The target was a DUF4252 domain-containing protein from Bacteroidales, or possibly one domain of it, with the sequence: MKYKVLILYCLLQIISMSALAQDHLNIKSIFDKYGKQEGSVLVQLSSDILSQGSNITFYKSLIMNNDVAKERDVLNLLKLDIDKNVIVSEVKKNGKVESGTYYVGKDKSGKTGEYILYKNKPDKITIVYLKGNFPPARLDSELKKLKDLFIYVNDKRLKIQ

The starting design was a minibinder of 63 residues: MKKKFKLINGPDFAELQLVDEDGKTVYASVKIEDHKDKYTEEEMLEVFKKSFNKALNIFLGLD

A model of the two together, with the target as the first chain:
């Protein structure tokens, strides 16, 4: 019993290492709450994969079905995360944020910037959280570098695109 | 260090993981709906590519 519980606990610690990347941000609860729901697409990339070709060191994206409750949750939590930080870009329609890209400060190390990207479409809400060692002005170019990302599977170098 | 895909099946959806050889370190994960019992490595890579690029393309204006 105790050894099985300990092994499970260690496995949970390994799995949750990536989840720590956004602990101090309110938007974390959106990923936790909606990430495993039906219709959601959740992708997470650790620094080991990303450091091979990008200055982005952590990437997490969620695409989920849009409804009034989810939109309200996201916008309320997003507002808390950006209230004292820099808006890189934002588009509003009818007084609502339709899309936004936000620099939300540096992580605990003081070296790595944190970013939230938000897109609201009639049927889908998309949220990206990422970390990287670059100024906000370079975010678009760093995102484009992810199109050239490679991974290794069984000793084969595979392009993600 | 070699990485491999690992598929974890559940009742409502599956999770596709990119892991190290012993399966303990997870480098990437993707949730799969409408899954089937078996995937080839090419199919797993294609699912991963589609899921990752779907969100990225939205923010790059390529969708």
């Amino acid at each position: 019993m105790k050894y099985k519980v300990l092994i499970l606990y260690c496995l949970l610690q390994i799995i949750s290492m990536s989840a720590l990347a956004q602990d101090h941000l309110n938007i974390k609860s959106i990923f936790d709450k909606y990430g495993k729901q039906e219709g959601s697409v959740l992708v997470q990339l650790s620094s080991d994969i990303l450091s091979q070709g990008s200055n982005i060191t952590f990437y997490k994206s969620l695409i989920m079905n849009n409804d009034v409750a989810k939109e309200r949750d996201v916008l309320n939590l997003l507002k808390l995360d950006i209230d004292k930080n820099v808006i890189v870009s934002e588009v509003k329609k009818n007084g609502k944020v339709e899309s936004g890209t936000y620099y939300v400060g540096k992580d605990k190390s003081g070296k790595t910037g944190e970013y939230i990207l938000y897109k609201n479409k009639p049927d889908k809400i998309t949220i990206v959280y990422l970390k990287g060692n670059f100024p906000p002005a370079r975010l678009d170019s760093e995102l484009k570098k992810l199109k050239d990302l490679f991974i290794y599977v069984n000793d084969k170098r595979l392009k993600i695109q | 260090m070699k990485k491999k895909f690992k598929l974890i099946n559940g009742p409502d959806f599956a999770e596709l993981q990119l892991v190290d050889e012993d399966g303990k370190t997870v480098y990437a994960s993707v949730k799969i709906e409408d899954h089937k019992d078996k995937y080839t490595e090419e199919e797993m890579l294609e699912v991963f590519k589609k899921s990752f690029n779907k969100a990225l393309n939205i923010f790059l204006g390529l969708d």

The site combined a sheet with neighbouring helices and the target's C-terminal tail. The binder's third strand paired through backbone hydrogen bonds with target L42, Q44 and S46. Its helix lay across a largely hydrophobic surface that included target V43, L45, Y59, L117, L143, L146 and I160, and its N-terminal segment met target V153 to D155. All structures and binding outcomes described here were computed rather than measured. Each mutant was compared with the template, meaning the best design up to that point, and swaps always refer to binder residues.

The first mutant, F48Y/K49H, changed adjacent positions in the helix. F48 had packed against target L45 and I160, and K49 against target I160 and Q161. The mutant scored below the template, and it could not be placed on the target with confidence. A hydroxyl may have been costly among aliphatic side chains, but the histidine could equally have been responsible.

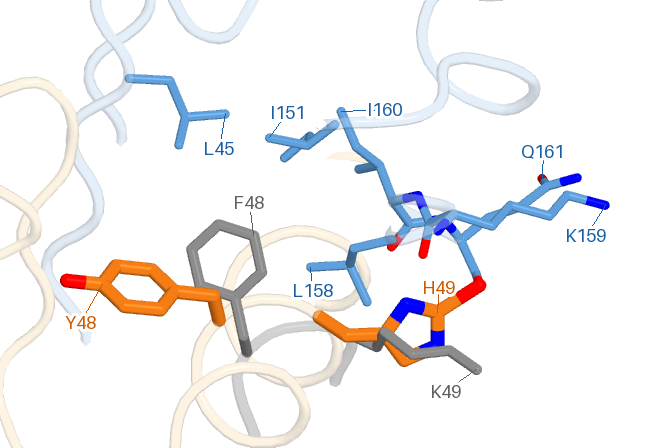
F48Y/K49H near target L45, I160 and Q161, with old side chains in gray, new ones in orange and target residues in blue. These views use one predicted model apiece and draw its polar contacts as dashes; the text follows the consensus of the predictions, so the two can differ.

S29R/F48K replaced the same phenylalanine along with S29, whose backbone had been hydrogen-bonded to that of target Q44. It was predicted to impair binding severely, and again no reliable pose emerged. Lysine at 48 would have brought a charge up against target L45 and I160, a plausible penalty, although the effect of a bulky arginine on the paired strand could not be separated from it.

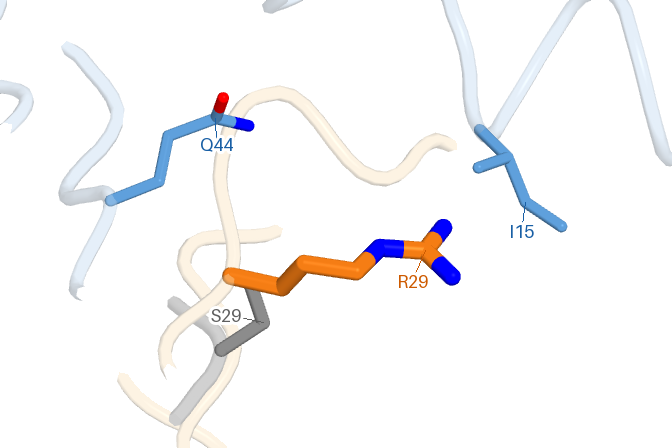
S29R near target I15 and Q44, with the mutant laid onto the template's pose.

I32L/E33Y altered the end of the third strand. I32 had made no steady contact with the target, while E33 had rested on target E38 and G39 and hydrogen-bonded to the backbone of target G39 and S40. This mutant scored above the template and replaced it. L32 only grazed target V41, and Y33 packed against target Q37 and E38. Binder K31 gained packing on target L42 while losing its contacts with target K36, Q37 and S40. Removing a negative charge from beside target E38 probably helped, and the ring offered the loop a broad surface, though a contribution from leucine remained possible.

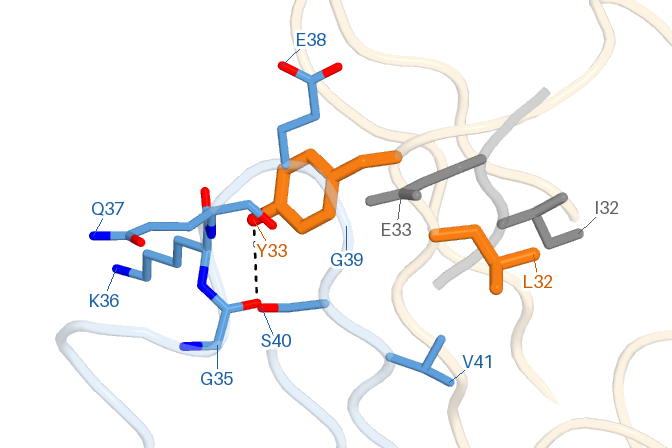
I32L/E33Y beside the target segment from G35 to V41.

F52R/L56Y addressed the middle of the helix, where F52 had been surrounded by target V43, L45, Y59, L146 and I160, and L56 had lain against target L143, L146 and K147. The score fell far below the template's. R52 made only glancing contact with target Y59 and K147, Y56 retained just the lysine, and binder K2 and K3 lost their hold on target D155 and N154. A charged group and a larger ring apparently could not reproduce the original hydrophobic packing.

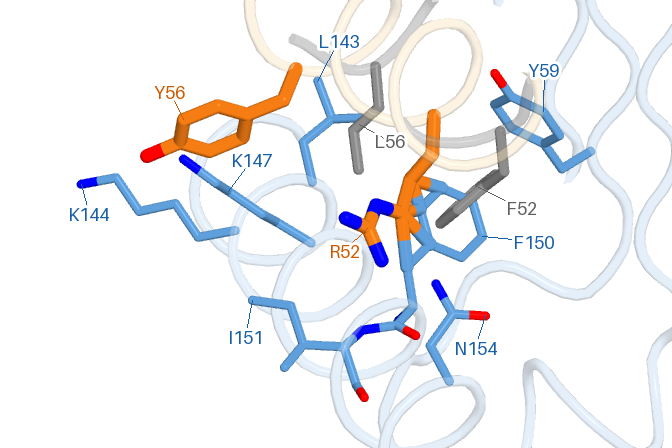
F52R/L56Y with target Y59, L143, K144 and K147.

In Y33N/F52H, the tyrosine resting on target Q37 and E38 and the phenylalanine in the hydrophobic pocket both gave way to smaller, more polar residues. The pair was predicted to impair binding. N33 packed on target E38 and G39 and hydrogen-bonded to the backbone of the latter. H52 still reached target Y59 and I160, but no longer V43, L45 or L146. An underfilled pocket was a likely cause, perhaps compounded by the loss of the ring at 33.

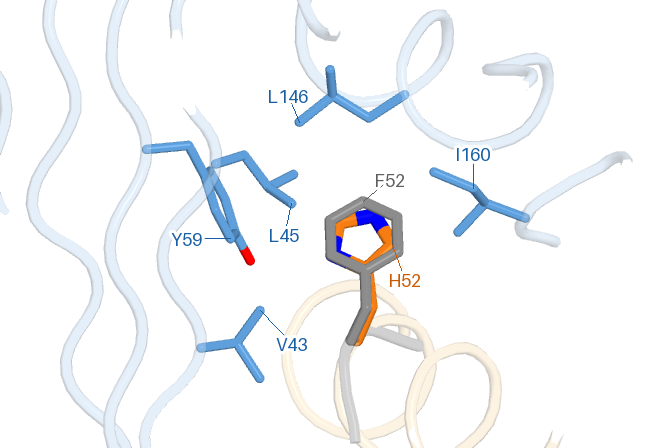
F52H among target V43, L45, Y59, L146 and I160.

L45K/F52Y added a hydroxyl to the pocket phenylalanine and replaced binder L45, which had touched target L158. It scored below the template. K45 kept that contact. Y52 packed on target L45, L146 and I160 and formed a hydrogen bond to the backbone of target L146, but lost target V43 and Y59. The new bond may not have repaid the altered packing, or the lysine may have been a poorer partner for a leucine.

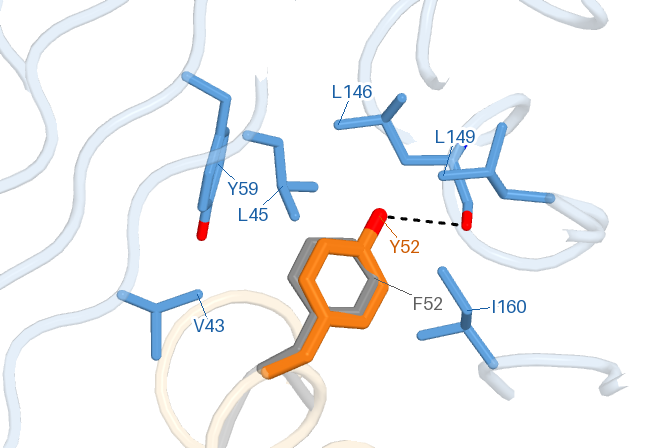
F52Y with target V43, L45, Y59, L146, L149 and I160.

F52N/L56Y again changed the two helix residues that had shared target L146. Predicted binding was greatly impaired, and the complex had no dependable pose. Asparagine is too short and polar to fill the space of a phenyl ring, which may explain the result, but Y56 was common to this mutant and F52R/L56Y and could have harmed both.

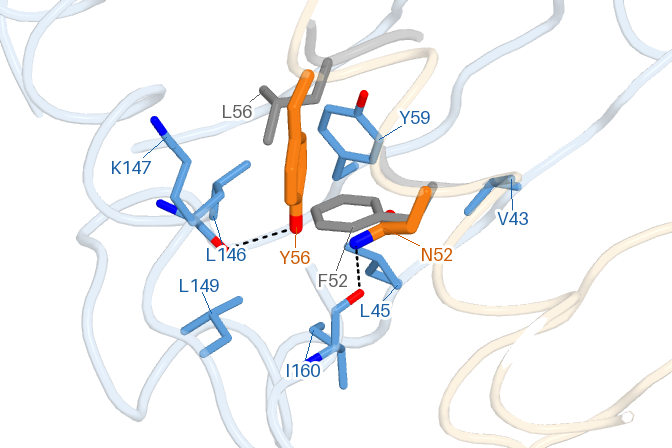
F52N/L56Y near target V43, L45, Y59, L146, K147 and I160.

Y33Q/S51I combined a swap of the tyrosine on target Q37 and E38 with one at S51, which had only brushed target V41 and V43. The mutant scored far below the template. Q33 hydrogen-bonded to the backbone of target Q37, G39 and S40, and I51 packed on target V41, yet binder F48 lost target I151 and binder F52 lost target V43. The larger, branched residue at 51 may have displaced these neighbouring rings. Whatever the cause, the added hydrogen bonds did not compensate.

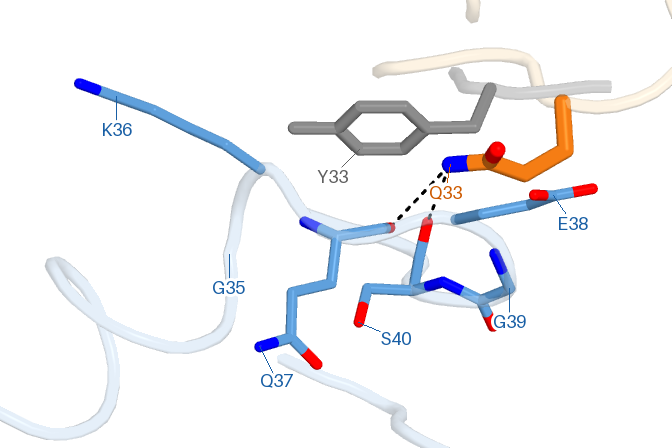
Y33Q beside the target segment from G35 to S40.

Y33F/L60D removed the hydroxyl from the same tyrosine and replaced L60, which had packed on target L143, K144 and K147. It was predicted to impair binding heavily, and its placement on the target was uncertain. Aspartate, much the more drastic change, was the likelier cause. Although two of the target neighbours were lysines, they probably served as packing surfaces through their hydrocarbon stems, which a short carboxylate would cover poorly.

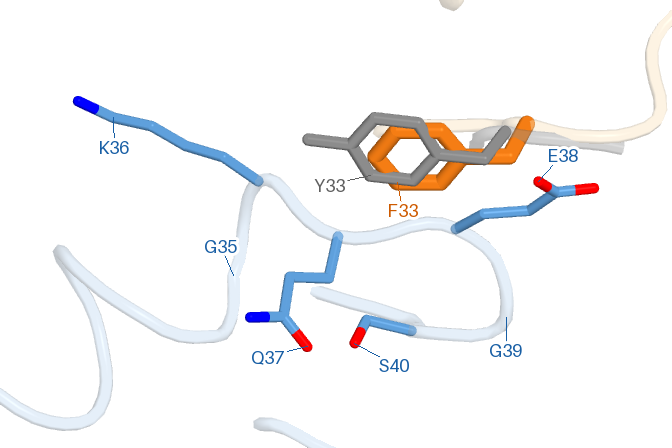
Y33F beside target G35, K36, Q37, E38, G39 and S40.

N53Q/I58M made two conservative swaps in the helix. N53 had hydrogen-bonded to target K147 and the backbone of target I160 and had packed on target Q161, while I58 had lain against target K119 and T126. The mutant scored far above the template and took its place. Q53 kept only the packing on target Q161, whereas M58 retained both partners and also reached target K121. Elsewhere, binder F5 gained target I151 and L158, and binder Y33 formed a backbone hydrogen bond with target G39. The long, flexible methionine may have fitted better along the lysine stems, and both new residues generally favor helices more than those they replaced. Neither swap was tested alone.

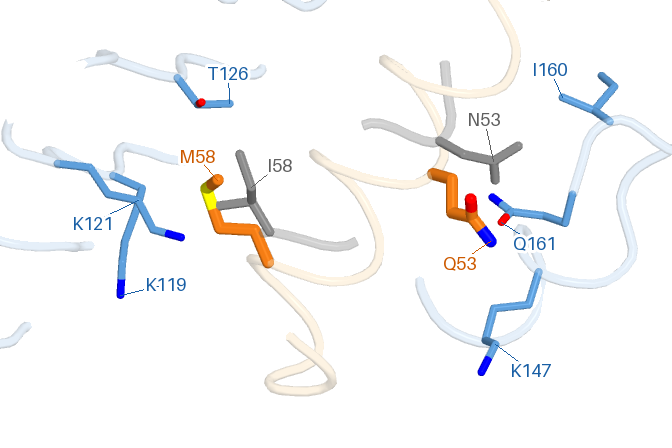
N53Q/I58M with target K119, K121, T126, K147, I160 and Q161.

On this template, F48V/A55P replaced F48, now packed on target V43, L45 and I160, and A55, which had lightly touched target Y59 and T126. It scored lower. V48 made no persistent contact, P55 packed on target I63 and T126, and binder K2 and K3 lost contacts with target D155 and N154. Valine was presumably too short to reach the hydrophobic patch, and a proline inside the helix may have distorted it.

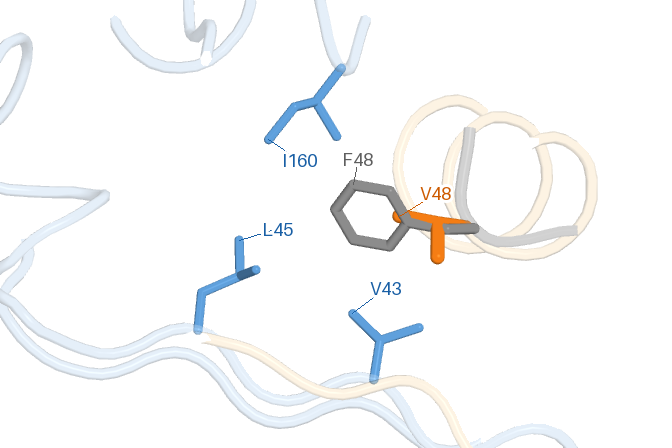
F48V with target V43, L45 and I160.

K4M/V30K changed two strand positions. K4 had been only marginally in contact with target V153 and N154, and V30 had packed on target V43. A large loss of binding was predicted. M4 remained as peripheral as the lysine, while K30 lay against target V41 and V43, and binder K2 no longer packed on target D155. Placing a charge against two valines beside the paired strands seemed the most likely penalty.

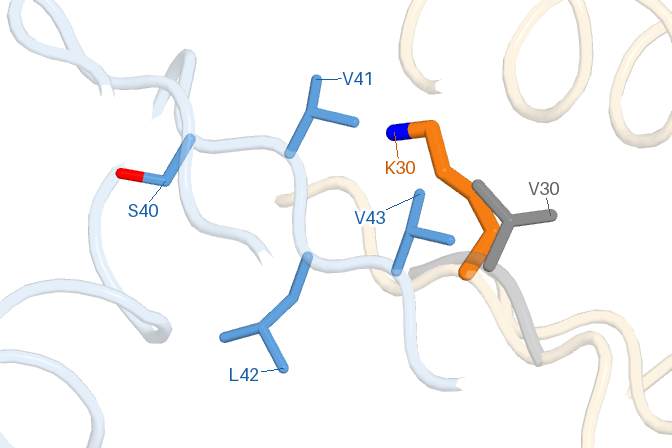
V30K next to target S40, V41, L42 and V43.

Q53H/L60I exchanged the glutamine on target Q161 and the leucine on target L143, K144 and K147. The result was a score far below the template's. Both new residues kept the same partners, so their contacts did not explain the drop. Further away, binder F5 lost target I151 and L158 and binder Y33 lost target K36, while binder F13, K31 and L32 gained packing, suggesting a small shift of the whole binder.

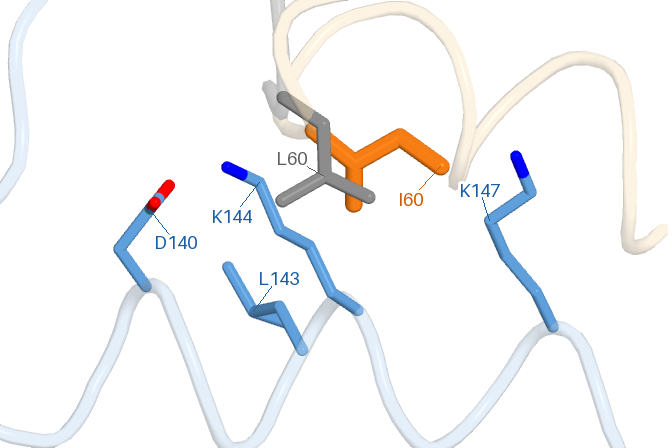
L60I with target D140, L143, K144 and K147.

L18F/L60I paired the same swap at 60 with one at L18, a second-strand residue that had touched target I151. This mutant also scored far below the template. F18 spread over target I49, I151 and V153 and I60 kept the leucine's partners, but binder K2, K3 and F5 lost contacts with target D155, N154 and V153, respectively. The ring may have crowded out the N-terminal segment. Two large losses sharing I60 also suggested that branching close to the backbone suited this helical position poorly.

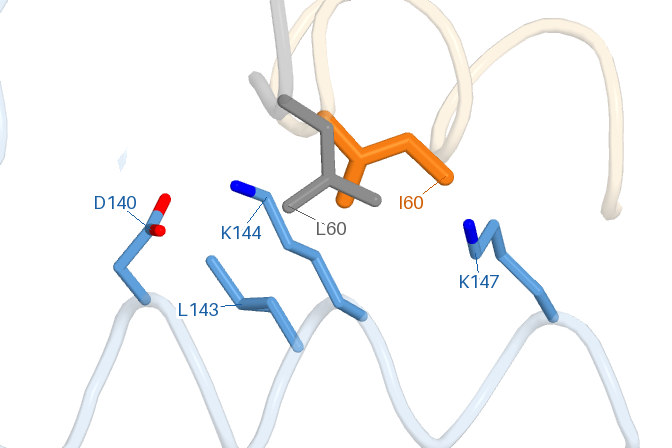
L60I, from the L18F/L60I mutant, near target D140, L143, K144 and K147.

L32S/F59N replaced L32, which had skimmed target S40 and V41, and F59, which had packed on target L117, Y118, K119, T126 and V128. It was predicted to impair binding. S32 made the same faint contacts as the leucine, but N59 retained only target L117. The loss probably arose because a small amide left exposed most of the sheet surface that the ring had covered.

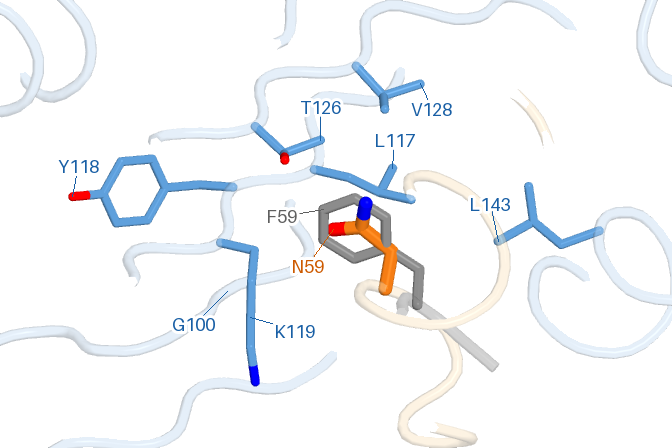
F59N with target L117, Y118, K119, T126 and V128.

Y33H/L60Y changed the tyrosine, which in this template packed on target G35 and K36 and made backbone hydrogen bonds with target G39 and S40, together with the leucine on target L143, K144 and K147. It scored far below the template. H33 packed along target K36 to E38 and hydrogen-bonded to the backbone of target K36 and Q37, giving up the earlier backbone pairing. Y60 kept the leucine's partners, while binder F5 lost target I151 and L158 and binder H35 lost a hydrogen bond to target E38. A changed fit at the loop or a poor shape match at 60 could each have contributed.

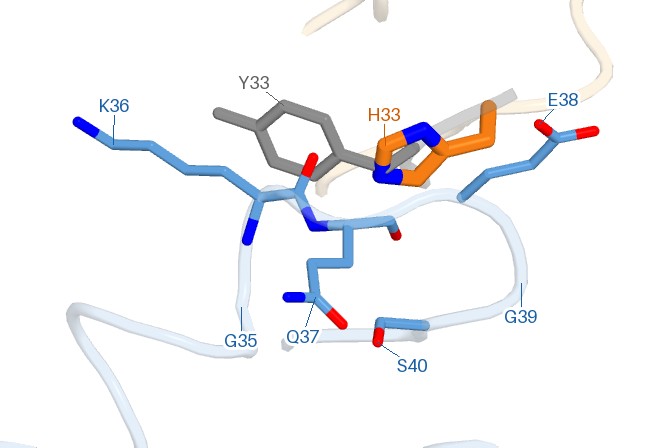
Y33H beside the target segment from G35 to S40.

The best design overall therefore carried I32L/E33Y/N53Q/I58M. It scored far above the starting design, and its interface was predicted with confidence. Its sequence was: MKKKFKLINGPDFAELQLVDEDGKTVYASVKLYDHKDKYTEEEMLEVFKKSFQKALNMFLGLD

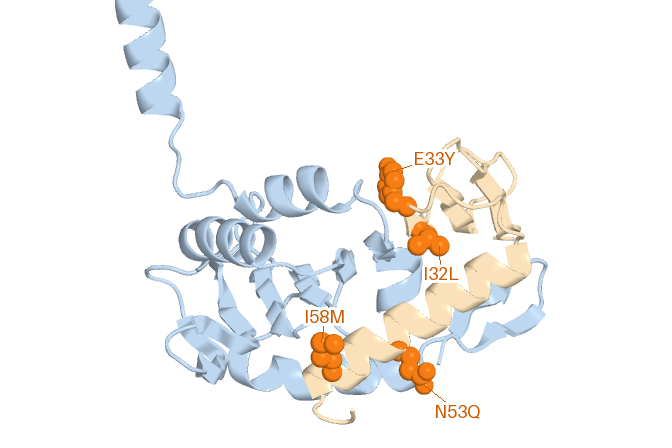
The final complex, with the target in pale blue, the binder in pale orange and the side chains that differ from the start as orange spheres.

Because every mutant carried two swaps, preferences at single positions remained inferences. The predictions favored a continuous hydrophobic face on the binder helix: phenylalanine at 48 and 52 against the patch around target L45 and I160, leucine at 56 and 60 against target L143 and K147, and phenylalanine at 59 over target L117 and V128. They also favored keeping the backbone pairing of the third strand, with valine at 30 against target V43, and the N-terminal contacts with target V153 to D155. At the margins, the preferred combinations were leucine at 32 with tyrosine at 33 beside the target loop, and glutamine at 53 with a methionine at 58 that reached along target K119 and K121. The predictions argued against charged, polar or undersized residues on the hydrophobic face, proline within the helix, added bulk at 18 or 51, and even the isomeric replacement of L60. Extra hydrogen bonds did not make up for lost hydrophobic packing in these models.